Researcher: The target is VSH-1 associated protein 2 from Brachyspira pilosicoli: MVHGNIIKQGLYSDSTNPVKAGMPVAIKNVDGKGVIVPYSVTDNAFIGVAIEDTIVYDESVEGAKNYTPSVSYEGQIDCIAGGALTIGDKVKPTENGFEKDEDGTATVGVVLKGAAKKGDWATVLFI

The starting minibinder is: MSVKDRLKEVLKGYSEEEIESAIKQNKSLFEILKANPDLNFEPLMHIFFRNARRHVRNVRRRRRRRRRRRRRRRQ

Co-folded model of the target and the binder:
């Protein structure tokens, strides 16, 4: 897997709203802390691609929720396609993954290795 | 220097309204960076500037396309 540049630590994740590997993530401000969440079209703070799933340990144990997935944010990054993608396509983040940005008004990157369908992995150069 | 002042340098040549629009579009990032002035969150700062730059470029591109469409329909 190609991850590009990575935020390795310093962010938080909530096991009740977990992120998934290869999917776009956004950031929310919770009491001055950055909490990563699944990207949604209503979020305005797309930051990058989750490298791994949010891990949920035993919820009865205090402190078990402090693990934070790393986030890929720049460079060549493997990520989930939200639909068919071809090399050279401009892409935007969506709730389904990265999709072709037909009108070019929300582009975050360009496809380097395509994907045949939703759920397949593509390689995107983020710009 | 504040986060907003740094953004003004990154977006030199853009109007105050365009800069405020970029901040609004990235409010969560802006608030996190503002609340943590002692943190060296270079990746988050970089992402904020990148997102803000994308936003203002995209807004200008949409306005330019709308103006071209209006002129063609009037001809």
């Amino acid at each position: 897997m190609v991850h590009g540049n990575i935020i390795k630590q310093g962010l938080y994740s909530d096991s009740t709203n977990p992120v998934k590997a290869g999917m776009p993530v956004a950031i929310k401000n919770v009491d001055g802390k950055g909490v990563i969440v699944p990207y949604s079209v209503t979020d305005n703070a797309f930051i990058g691609v989750a490298i791994e799933d949010t891990i949920v340990y035993d919820e009865s144990v205090e402190g078990a929720k402090n693990y934070t997935p790393s986030v890929s944010y720049e460079g060549q990054i493997d990520c989930i396609a939200g639909g068919a993608l071809t090399i050279g396509d401009k892409v935007k983040p969506t709730e389904n993954g990265f999709e072709k940005d037909e009108d070019g008004t929300a582009t975050v990157g360009v496809v380097l290795k395509g994907a045949a369908k939703k759920g397949d992995w593509a390689t995107v150069l983020f710009i | 220097m504040s986060v907003k002042d740094r953004l003004k340098e990154v977006l030199k040549g853009y109007s105050e309204e365009e800069i405020e629009s970029a901040i609004k579009q990235n409010k969560s990032l802006f608030e996190i960076l503002k609340a943590n002035p002692d943190l060296n969150f270079e990746p988050l700062m970089h992402i904020f500037f990148r997102n803000a730059r994308r936003h203002v470029r995209n807004v200008r591109r949409r306005r330019r396309r709308r103006r071209r469409r209006r002129r063609r329909r009037r001809q």

Modeller: All structures and changes in binding here are computed, not measured.

Researcher: Does binding survive editing the binder from R to K at position 50, R to E at 54 and N to M at 58?

Modeller: No, it is predicted to weaken sharply, with no reliable placement. These helix 4 residues originally hydrogen-bond to the target's backbone: R50 at I47 and Y73, R54 at V108 and I127, N58 at T105. Glutamate cannot replace arginine as a donor, though no edit is isolated.

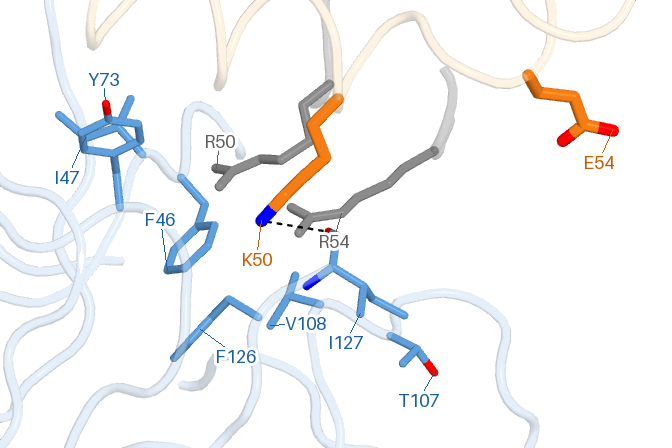
R to K at 50 and R to E at 54 near target I47, Y73, V108 and I127, with old side chains gray, new ones orange and target residues blue. In every panel, a dashed line is a polar contact in that particular model; the text goes by what most predictions agree on, which may be fewer bonds.

Researcher: Would you anticipate weaker binding from N to S at 26, S to Y at 28 and N to S at 36?

Modeller: Yes, much weaker binding is expected, and the pose is uncertain. Binder S28 and N36 originally hydrogen-bond to the backbone of target I27 and G32, while N26 only grazes the target. Tyrosine may crowd the site, and serine may fall short of G32.

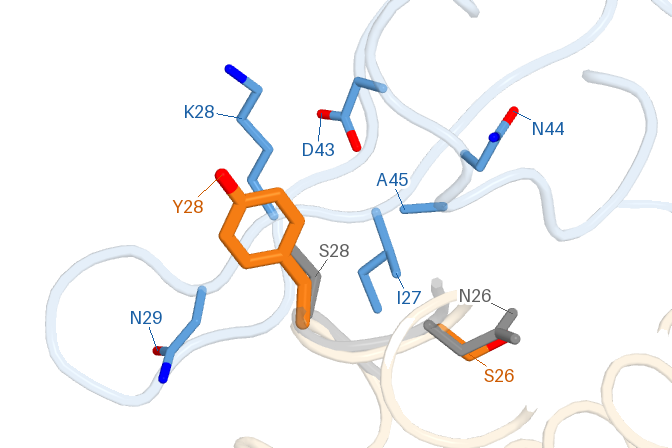
S to Y at 28 and N to S at 26, near target I27, K28 and N44.

Researcher: Can I order I to F at 32, P to Q at 43 and R to H at 50 without losing binding?

Modeller: No, predicted binding drops. F32 adds contact with target K28, but Q43 trades packing on Y73 for a bond to I6's backbone. H50 bonds to target I127 instead of I47 and Y73, perhaps for lack of reach.

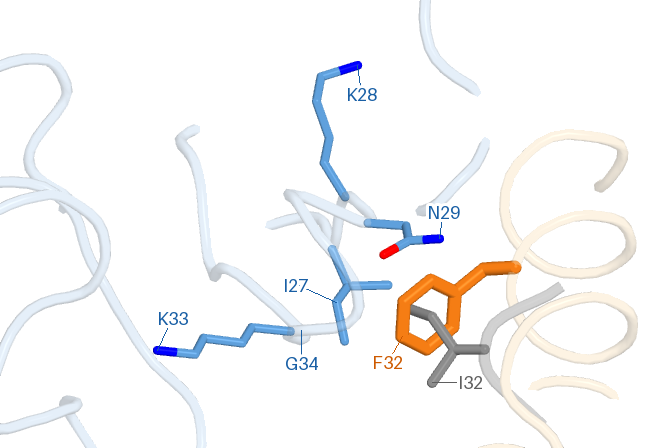
I to F at 32 beside target I27, K28, N29 and G34.

Researcher: Are S to A at 28, A to S at 35 and R to E at 54 beneficial?

Modeller: No, they are computed to be highly detrimental, leaving no dependable pose. Binder A35 has no steady contact to lose, but the other edits remove donors to the backbone of target I27, V108 and I127, a plausible cause.

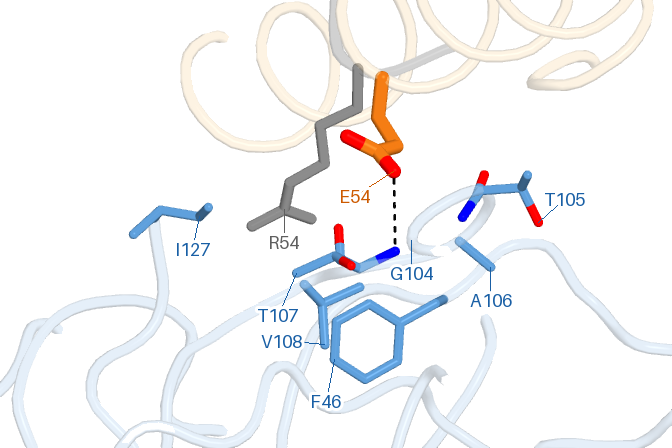
R to E at 54 near target V108 and I127.

Researcher: Is the target bound less tightly after N to L at 51?

Modeller: Yes, less tightly in the prediction, with an unsettled pose. Binder N51 hydrogen-bonds to the backbone of target F46. Leucine is similar in size but cannot do so, suggesting the amide matters.

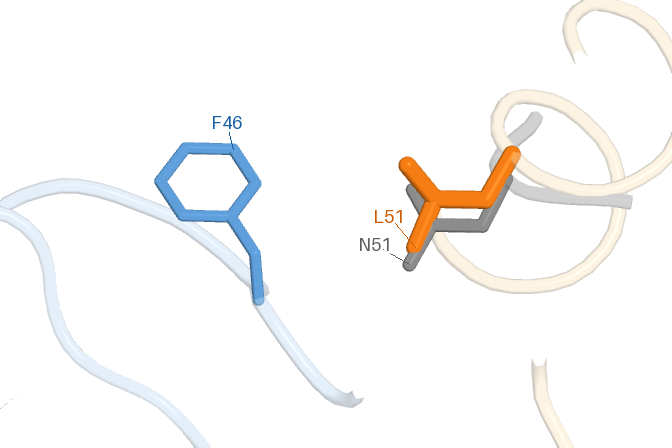
N to L at 51 beside target F46.

Researcher: Does binding withstand Q to A at 25, P to E at 43 and R to A at 62?

Modeller: Yes, it is predicted to stay about level. E43 packs against target I7 and Y73 as proline does. A25 gives up contact with target N44, and A62 loses the bond to T105, so those contacts look dispensable. The starting design remains the current lead.

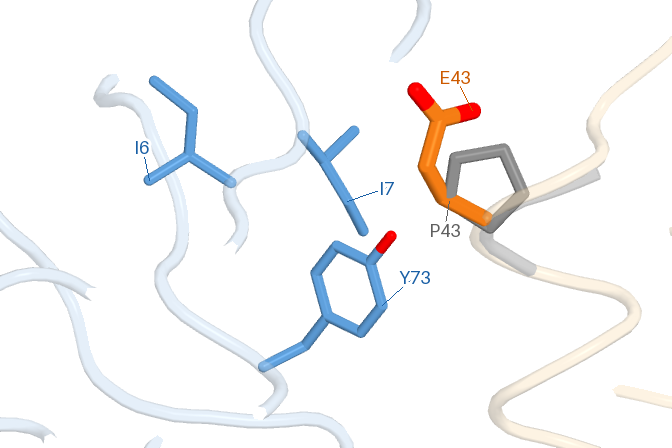
P to E at 43 beside target I7 and Y73.

Researcher: Would you expect E to L at 31 to bind less well?

Modeller: Yes, far weaker binding is expected, without a trustworthy pose. Binder E31, in helix 3, only brushes target N29, so contacts don't explain this.

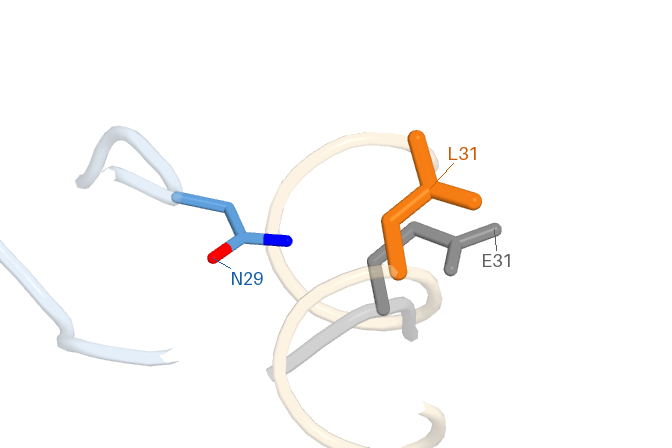
E to L at 31 near target N29, with the variant laid onto the earlier pose.

Researcher: Can I safely order N to S at 26, L to I at 44 and I to L at 47?

Modeller: No, predicted binding falls steeply and placement is unclear. In the current lead, binder L44 rests on target I27, and binder I47 on target I47 and Y73. Both swaps stay hydrophobic, so branching may matter, although the loop edit at 26 could contribute.

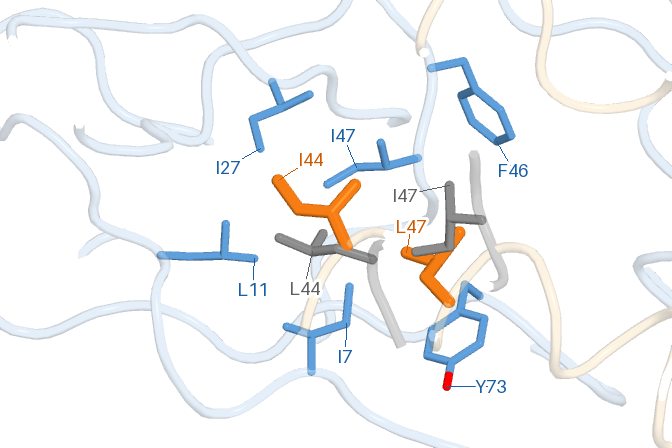
I to L at 47 and L to I at 44, near target I27, I47 and Y73.

Researcher: Do K to F at 24, I to L at 47 and N to G at 58 help engagement?

Modeller: No, the modelled effect is very harmful, with no convincing pose. Binder K24 merely skims target N44. Leucine again reshapes the side chain facing target I47 and Y73, while glycine removes the amide that bonds to T105 and may loosen helix 4.

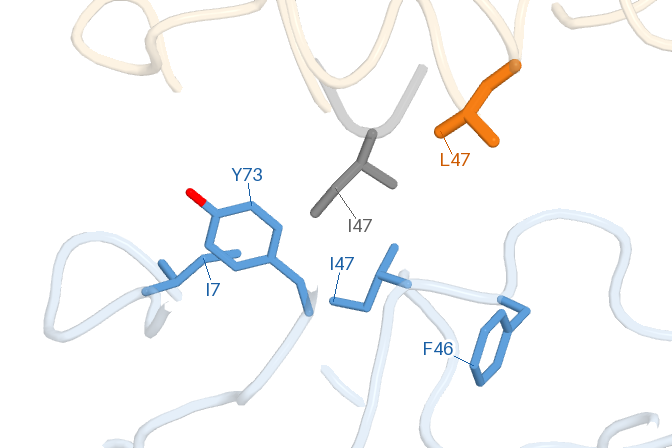
I to L at 47 near target I47 and Y73, with the variant laid onto the earlier pose.

Researcher: Does the grip loosen with K to A at 24, F to Y at 41 and I to R at 47?

Modeller: Yes, it is predicted to loosen, and the pose is doubtful. Binder K24 and F41 make only glancing contacts. Arginine would bring charge against target I47 and Y73, making it the likeliest suspect.

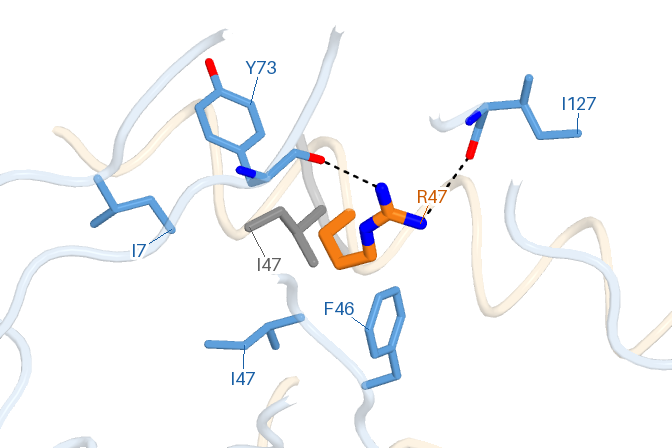
I to R at 47 near target I7, I47 and Y73.

Researcher: Does binding survive L to E at 39 intact?

Modeller: Yes, and predicted binding improves greatly, making this the current lead. Neither side chain at this loop position steadily touches the target, though binder I47 gains packing on target I7. The benefit seems indirect; perhaps glutamate suits a solvent-facing loop better.

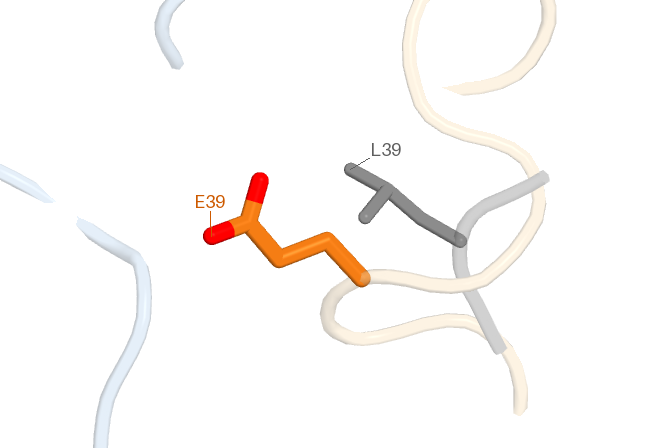
L to E at 39, with no target residue close enough to draw.

Researcher: Would you anticipate weaker binding from P to D at 43?

Modeller: Yes, weaker binding is anticipated. D43 keeps the packing on target I7 and Y73 and adds a hydrogen bond to Y73. However, binder N36 loses its bond to target G32, and binder I47 leaves target I7. Those losses may outweigh the gain.

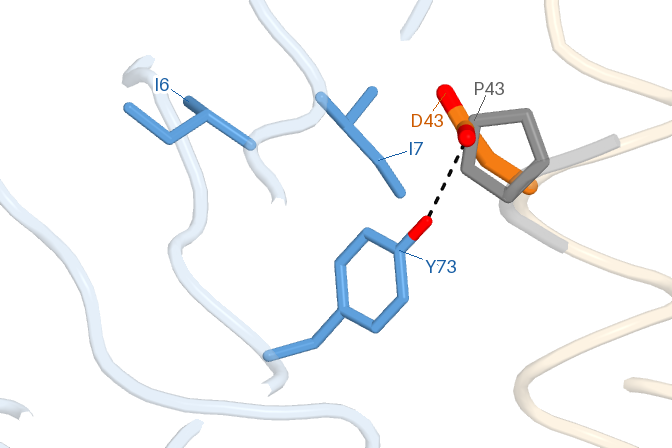
P to D at 43 beside target I7 and Y73.

Researcher: Can I order I to A at 47, R to E at 50 and R to F at 61 without worry?

Modeller: No, computed binding drops heavily and the binder sits differently. A47 leaves target I7, I47 and Y73 for L125, and E50 has no steady partner. F61 meets target V2 and I51 instead of bonding to G104. Removing hydrophobic bulk and donors together probably unseats helix 4.

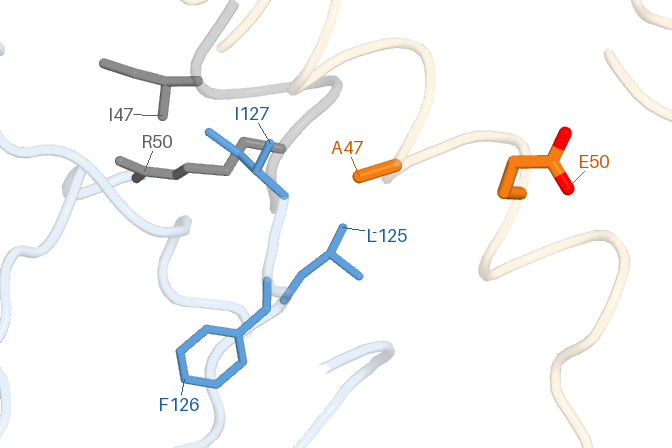
I to A at 47 and R to E at 50 near target L125, F126 and I127, with the old binder laid onto the new pose.

Researcher: Can I to V at 32, H to Y at 46 and N to Q at 58 be regarded as beneficial?

Modeller: Yes, they are predicted to help, and this candidate becomes the current lead. V32 loses target K33 but retains I27, N29 and G34. Y46 preserves histidine's packing on target Y73 and E74 and its bond to E74. The longer Q58 adds packing on target A106 and shifts its backbone bond from T105 to T107. Binder R50 loses its bond to target I47. No single edit can be credited.

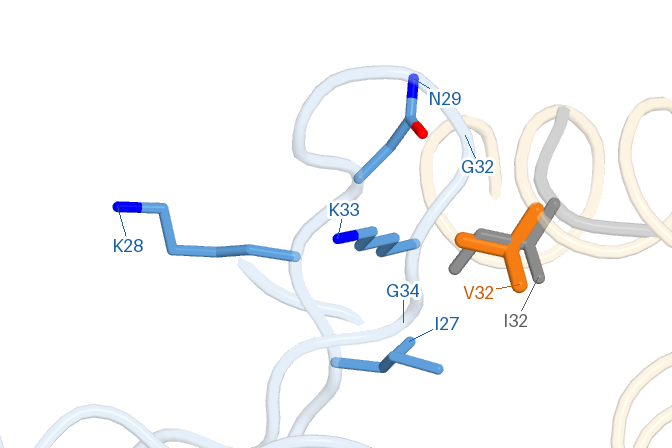
I to V at 32 beside target I27, N29, K33 and G34.

Researcher: Is the target held less tightly after S to A at 28?

Modeller: Yes, less tightly by prediction. Alanine touches target I27 as well as K28, and some contacts appear elsewhere, but binder L29 loses target I47 and V32 loses target I27. Serine shows no hydrogen bond in the current lead, so it may help by seating helix 3.

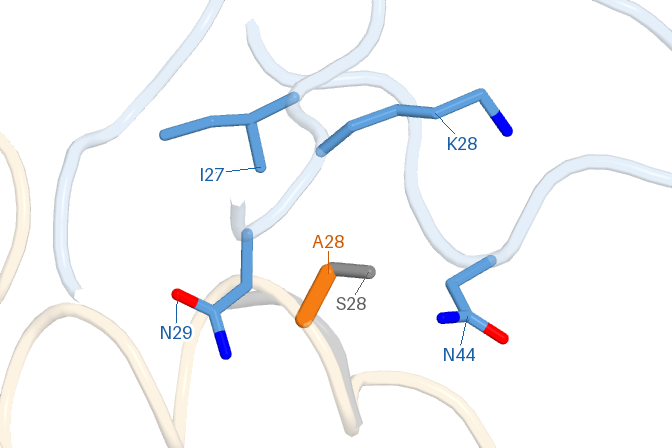
S to A at 28 beside target I27 and K28.

Researcher: Does binding hold through L to I at 29, R to K at 54 and R to Q at 61?

Modeller: No, modelled binding weakens. I29 loses target A45, and Q61 loses a faint touch on G104. K54 keeps the bond to target I127 but loses V108, suggesting that arginine's broader head is better at bridging both.

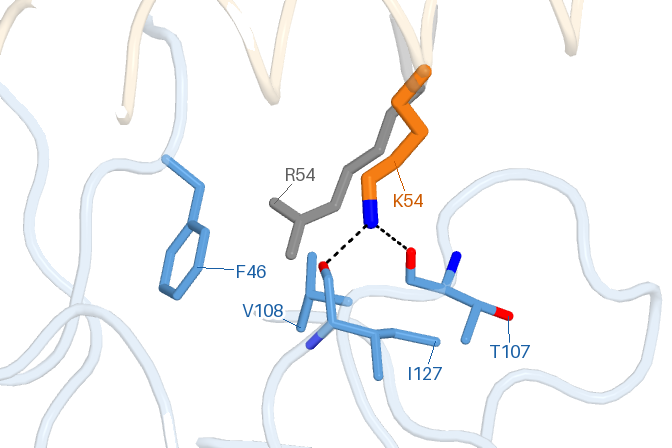
R to K at 54 near target V108 and I127.

Researcher: Which design is best overall?

Modeller: The one carrying E39, V32, Y46 and Q58, predicted to bind far better than the start, with a confident interface: MSVKDRLKEVLKGYSEEEIESAIKQNKSLFEVLKANPDENFEPLMYIFFRNARRHVRQVRRRRRRRRRRRRRRRQ

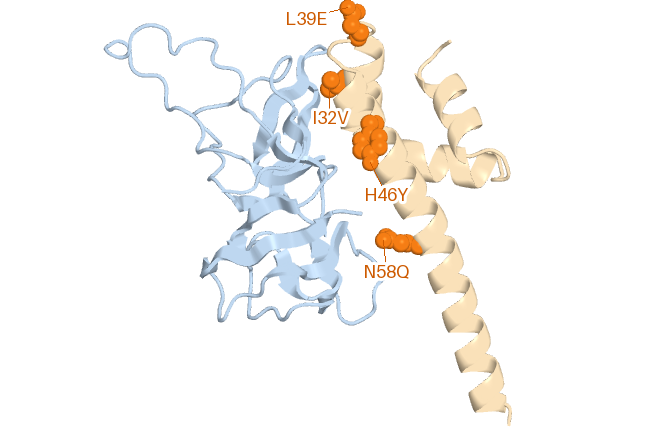
The final complex, target pale blue and binder pale orange, with changed side chains as orange spheres.

Researcher: What does this target want from a binder?

Modeller: The predictions favor hydrophobic binder residues L29, V32, L44 and I47 over target I27, I47 and Y73, with serine at 28 and proline at 43. Around them, binder N36, R50, N51, R54 and Q58 hydrogen-bond to the target's backbone, and Y46 to target E74. Glutamate is favored over leucine at both 31 and 39.

They argue against leucine at 51, alanine at 28 and aspartate at 43, each tried alone. Less certainly, since the evidence comes from combined edits, they discourage replacing binder I47, R50 or R54, even with similar side chains.